The target was a NUDIX hydrolase from Alphaproteobacteria, possibly a single domain of the protein. The site combined a helical surface, bearing both hydrophobic and charged side chains, with neighbouring loops.

Target sequence: MQVARQIAALPFRHEDDGTVRVLLVTSREAKRWIIPKGWPWPGCDDWLGAAHEAREEAGIIGRMAPTALGSFVYEKRRSTSIIPVRVTVYLLEVTDMLDDWPEKHERQRAWFTPAEAAQAVDVPGLKAMLQSVADLARSARL

Starting minibinder, 63 residues: MVRKRLIDENGELLEVELDPSEFDDLDVKIVEVEANGKRYELLVAKDTEGELEVLSAKEIKRR

All structures and binding outcomes described here were computed, not measured.

The target's helical surface included W47, L48, A51, H52, R55 and E56, while its loops supplied I61 to M64, P66, L98 and P102. The binder met them mainly with its third, fourth and fifth strands. Each candidate was made from, and compared with, the best design so far, called the working design.

## Candidate 1: L26V/V28I/K46F/T48I

L26V/V28I/K46F/T48I ranked far worse than the start. Binder L26 had rested against target W47 and P66, V28 against A51, and T48 against P66, while K46 grazed W47. The variant could not be placed reliably on the target, and no single edit could be blamed.

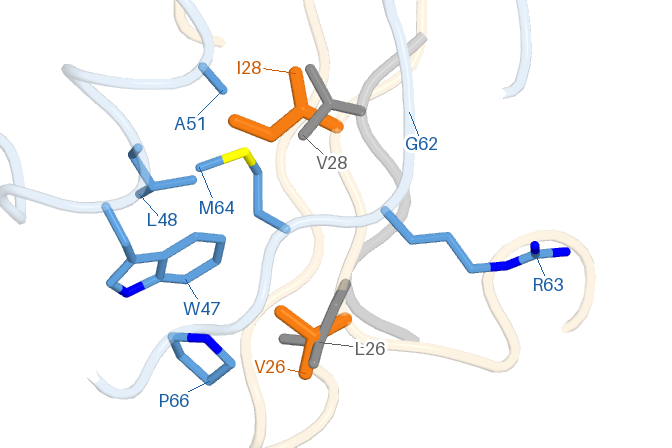
L26V and V28I near target W47, L48, A51, M64 and P66, with old side chains gray, new ones orange and target residues blue. These views use one predicted model apiece and draw its polar contacts as dashes; a bond that most other predictions lack is treated as absent in the text.

## Candidate 2: L26G

L26G ranked better and became the working design. Glycine gave up the packing against target W47 and P66 but kept the backbone hydrogen bond to M64. Such a bond needs no side chain, which suggested why leucine was dispensable, though not why removing it helped.

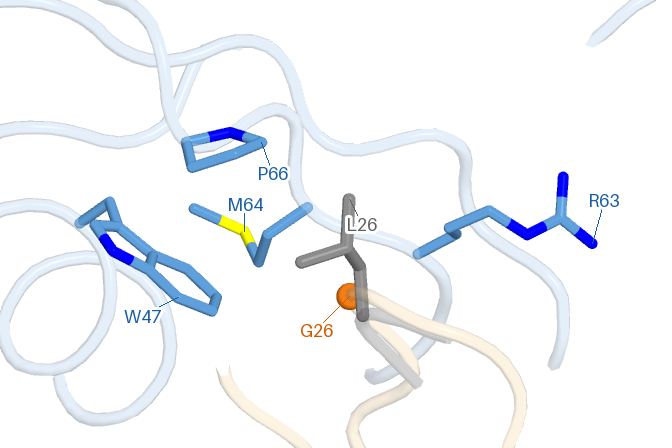
L26G beside target W47, R63, M64 and P66.

## Candidate 3: L55V

With L55V, predicted binding was much weaker. Leucine had touched target L48; valine touched both L48 and H52, and binder V28 gained contact with target M64. These contacts did not explain the loss, although the shorter, beta-branched valine may have fitted the helix less well.

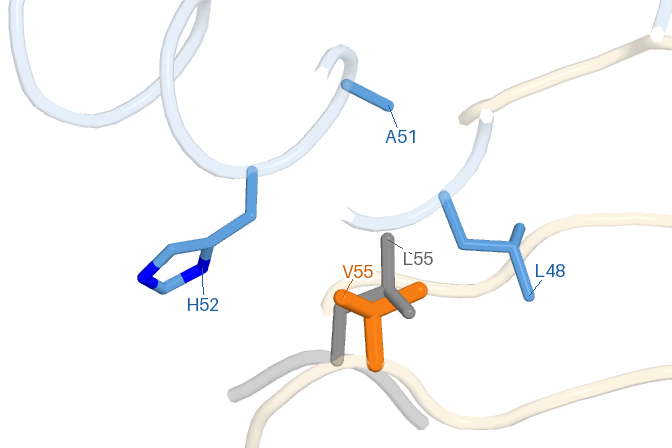
L55V with target L48, A51 and H52.

## Candidate 4: E41A

E41A ranked far worse. Binder E41 had formed a salt bridge with target R55, and the alanine variant had no dependable binding arrangement. Losing that charge pair was one possible cause, but a single substitution could not establish that it was required.

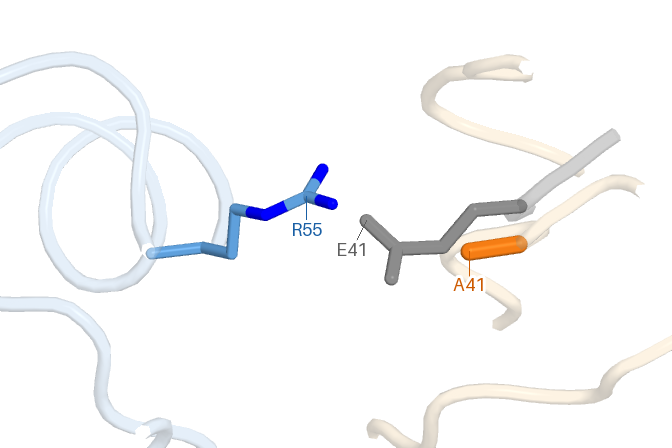
E41A beside target R55.

## Candidate 5: K58Y

K58Y strengthened predicted binding and was kept. Lysine had paired with target E56 but also lay against the positively charged R55. Tyrosine packed against R55, E56 and P102 and hydrogen-bonded to E56, while binder L55 gained contact with target H52. The neutral ring probably relieved repulsion while its hydroxyl preserved a polar link.

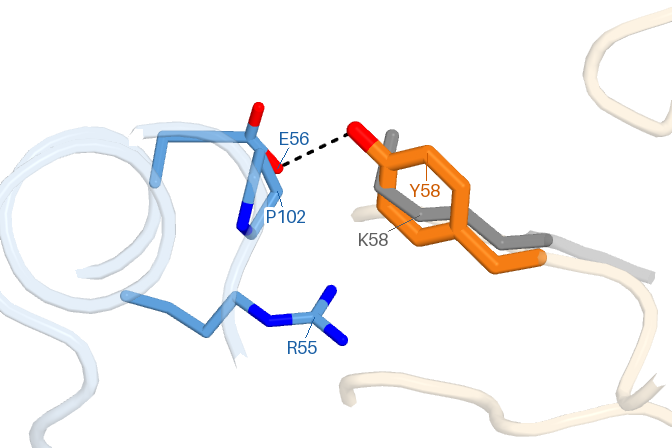
K58Y among target R55, E56 and P102.

## Candidate 6: L6F/V16A/E41D/E53R

L6F/V16A/E41D/E53R ranked better, and all four edits were carried forward. Binder positions 6 and 16 made no lasting target contact, and R53 lay against target L48 as glutamate had. The shorter D41 lost the salt bridge to target R55, so that bridge was not essential here. The contacts left the gain unexplained.

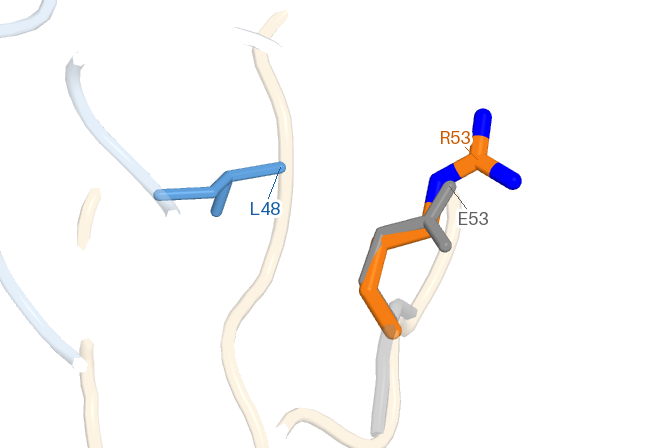
E53R beside target L48.

## Candidate 7: I30L/L43D/K46R/R53T

Predicted binding fell sharply with I30L/L43D/K46R/R53T, and no reliable complex emerged. Binder I30 had packed against target I61 and L98, L43 against H52 and R55, and R53 against L48. Burying aspartate in place of leucine may have been costly, since charged groups resist losing water, but that edit was not tested alone.

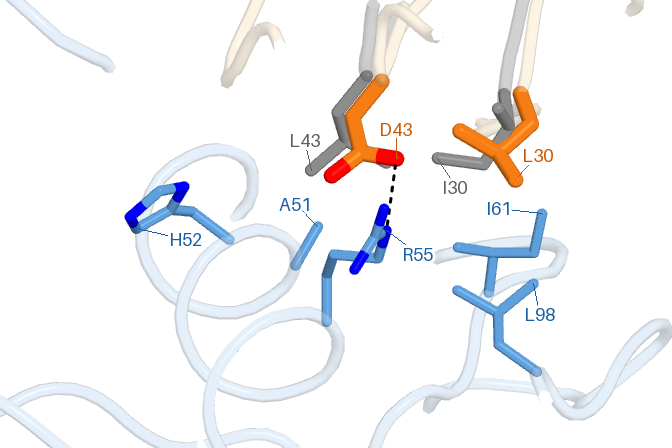
L43D and I30L near target A51, H52, R55, I61 and L98.

## Candidate 8: V28T/L43F/K46R/Y58F

V28T/L43F/K46R/Y58F ranked worse. Binder T28 added a hydrogen bond to the backbone of target G62 but lost the packing on A51. F43 traded target H52 for A51 and I61, while binder I30 lost I61 and L98, perhaps displaced by the ring. Lacking a hydroxyl, F58 kept only target R55. Any of these losses could have contributed.

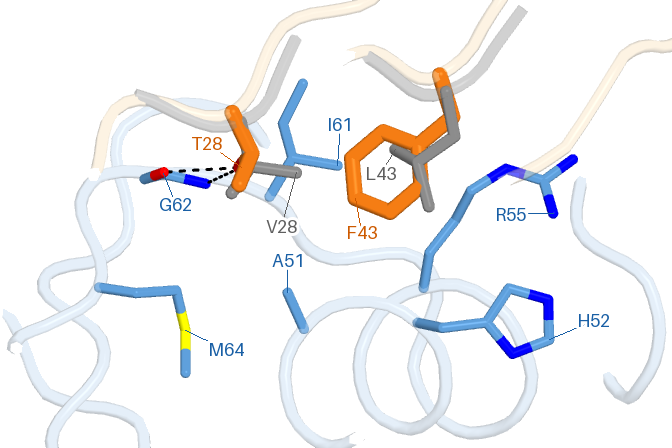
L43F and V28T with target A51, H52, R55, I61 and G62.

## Candidate 9: G26E/D27P/K46A/L55P

G26E/D27P/K46A/L55P ranked far worse, leaving the binder's placement uncertain. Binder G26 had bonded to the backbone of target M64, D27 had paired with R63, and L55 had covered L48 and H52. Proline lacks a backbone NH and suits strands poorly, so the two prolines plausibly distorted the binding face.

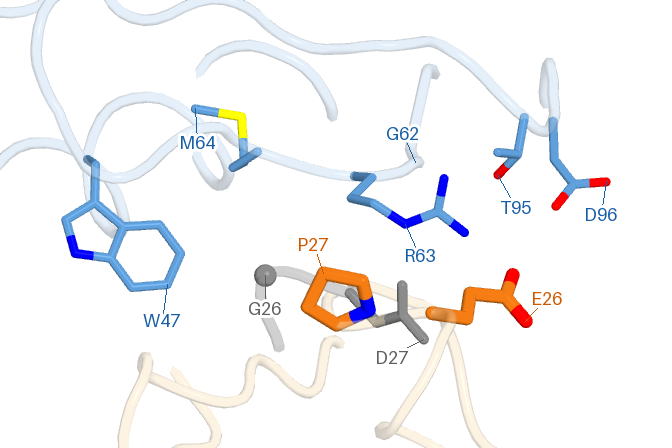
G26E and D27P, laid onto the earlier design's pose, near target W47, G62, R63 and M64.

## Candidate 10: L13H/L14G/D24E/D25P

Predicted binding was stronger with L13H/L14G/D24E/D25P, which became the working design. Of the old residues, only D25 had brushed the target, at R63, and none of the new ones touched it steadily. The benefit may have come through the binder's own conformation; the contacts offered no explanation.

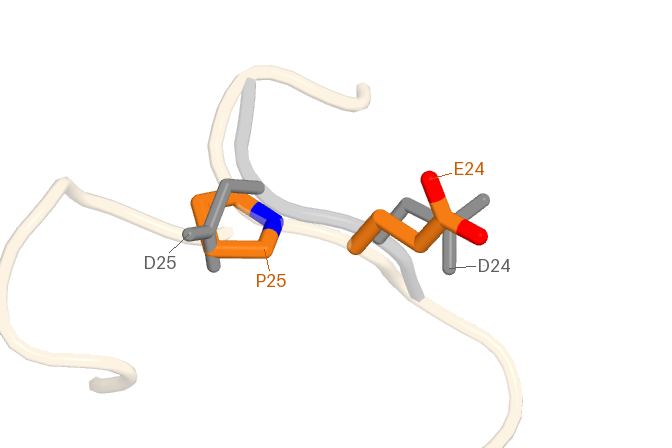
D25P and D24E, with no target residue near enough to draw.

## Candidate 11: K38R

K38R left the ranking about the same and was not kept. Neither side chain made sustained contact with the target, and the swap preserved the positive charge.

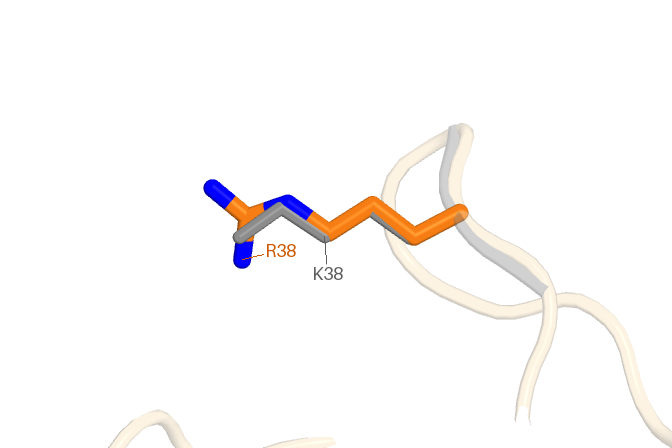
K38R, with no target residue within drawing range.

## Candidate 12: I30Q/D47M/R53Y/L55I

I30Q/D47M/R53Y/L55I ranked worse. Binder M47 added contact with target L48, Y53 with C44, and I55 with W41, and new hydrogen bonds reached target H52. However, Q30 exchanged packing on target I61 for a hydrogen bond to R55, while binder L43, S56 and Y58 lost their links to H52, R55 and P102, respectively. The new contacts apparently did not repay those losses.

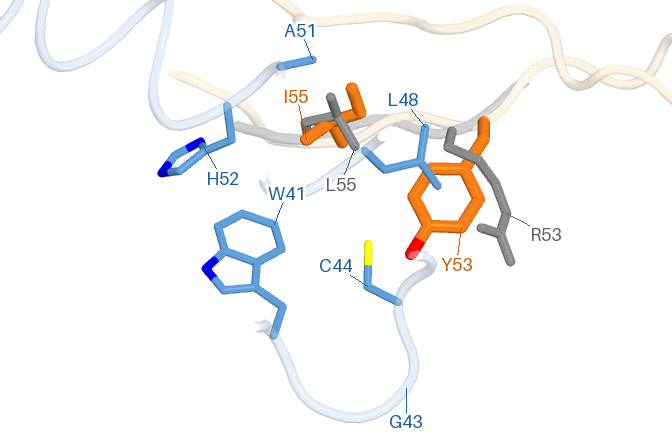
L55I and R53Y near target W41, C44, L48 and H52.

## Candidate 13: D41Y

Predicted binding was essentially unchanged by D41Y, so aspartate stayed. Both residues only grazed target R55, suggesting that this design did not depend on a negative charge at binder position 41.

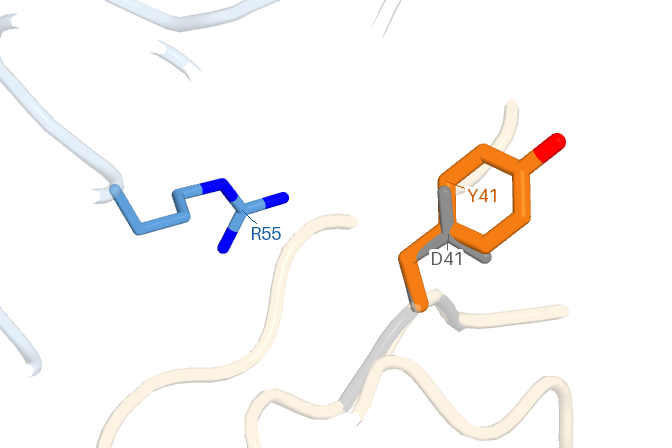
D41Y beside target R55.

## Candidate 14: V28S/T48I/L55D/Y58L

V28S/T48I/L55D/Y58L ranked far worse and gave no trustworthy model of the complex. The edits put polar groups where binder V28 had met target A51 and L55 had met L48 and H52. They also removed the tyrosine bonded to target E56 and altered the residue against P66, so several anchors may have failed together.

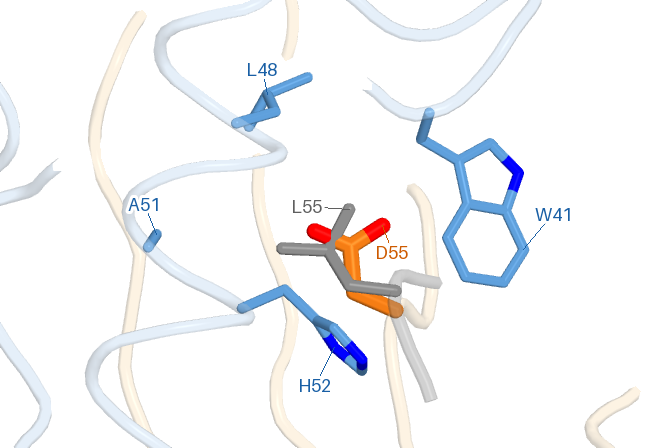
L55D with target W41, L48, A51 and H52.

## Candidate 15: A45L

A45L ranked about level with the working design and was set aside. Alanine had only skimmed target L48, whereas leucine packed against W47 and L48. Binder V28 also reached target I61, and T48 reached W47, yet the extra contact brought no clear benefit.

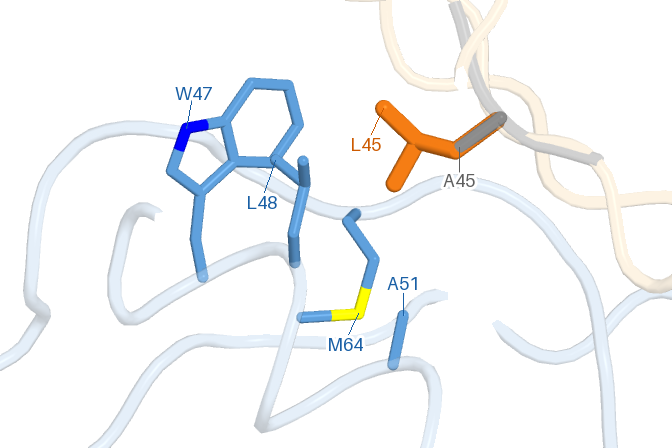
A45L among target W47, L48, A51 and M64.

## Candidate 16: V28K/K29M/D47V/L55Q

V28K/K29M/D47V/L55Q greatly weakened predicted binding, and the binder could not be positioned with confidence. A long, charged lysine replaced the valine against target A51, and polar glutamine replaced the leucine against L48 and H52. Either could have spoiled the packing, though the edits beside target I61 and W47 could not be excluded.

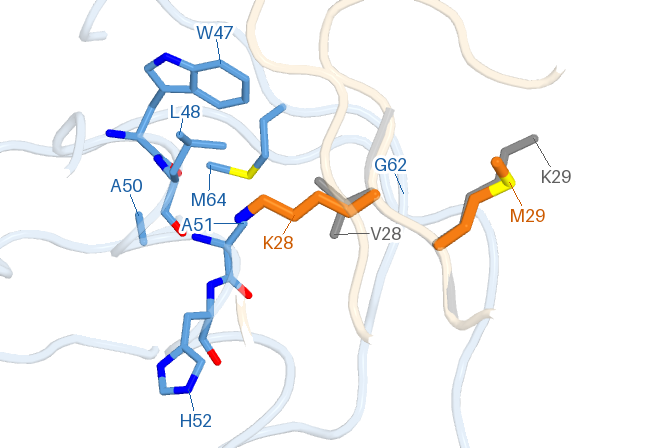
V28K and K29M, laid onto the earlier design's pose, near target W47, A51, G62 and M64.

## Candidate 17: R53F

R53F made little difference to the ranking and was not adopted. Phenylalanine settled against target L48, which arginine had by then only brushed. Binder D47 also came near target D45, and repulsion between the two acids may have offset the added packing.

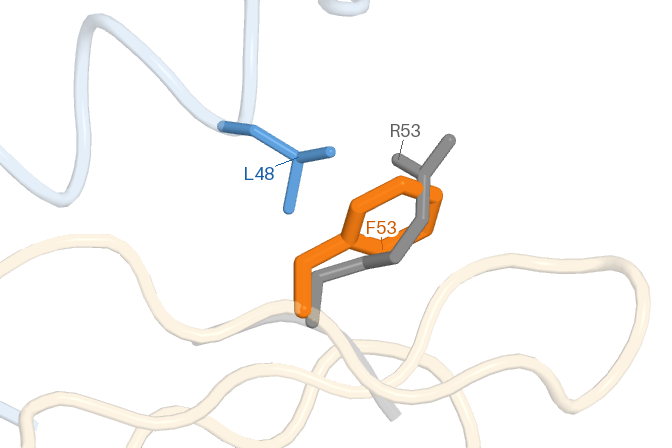
R53F beside target L48.

## The best design and its interface

Candidate 10 was the best design overall. It carried L6F/L13H/L14G/V16A/D24E/D25P/L26G/E41D/E53R/K58Y, ranked far better than the start and had a confidently predicted interface.

Final sequence: MVRKRFIDENGEHGEAELDPSEFEPGDVKIVEVEANGKRYDLLVAKDTEGELRVLSAYEIKRR

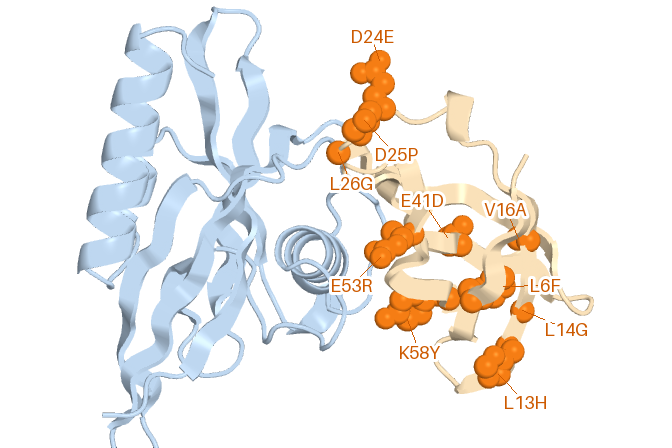
The whole final complex, with the target pale blue, the binder pale orange and side chains that differ from the start as orange spheres.

The predictions favored a binder strand paired with the target's loop, through backbone hydrogen bonds from G26 to target M64 and from V28 to G62, with a salt bridge from D27 to R63. Glycine outranked leucine at binder position 26. Hydrophobic side chains carried the adjoining surface: V28 on target A51, I30 on I61 and L98, L43 on H52 and R55, and L55 on L48 and H52. Of these four, only L55 was edited alone, and even valine was a poor substitute.

Beside target R55 and E56, the predictions preferred tyrosine to lysine at binder position 58, where a neutral ring could both pack and hydrogen-bond. Binder S56 bonded to target R55, while D47 and T48 rested on W47 and P66.

The predictions argued against alanine at binder position 41 and, on the evidence of combined edits only, against strand prolines and polar or charged replacements for the hydrophobic anchors. Extra packing at binder positions 45 and 53 offered no clear advantage.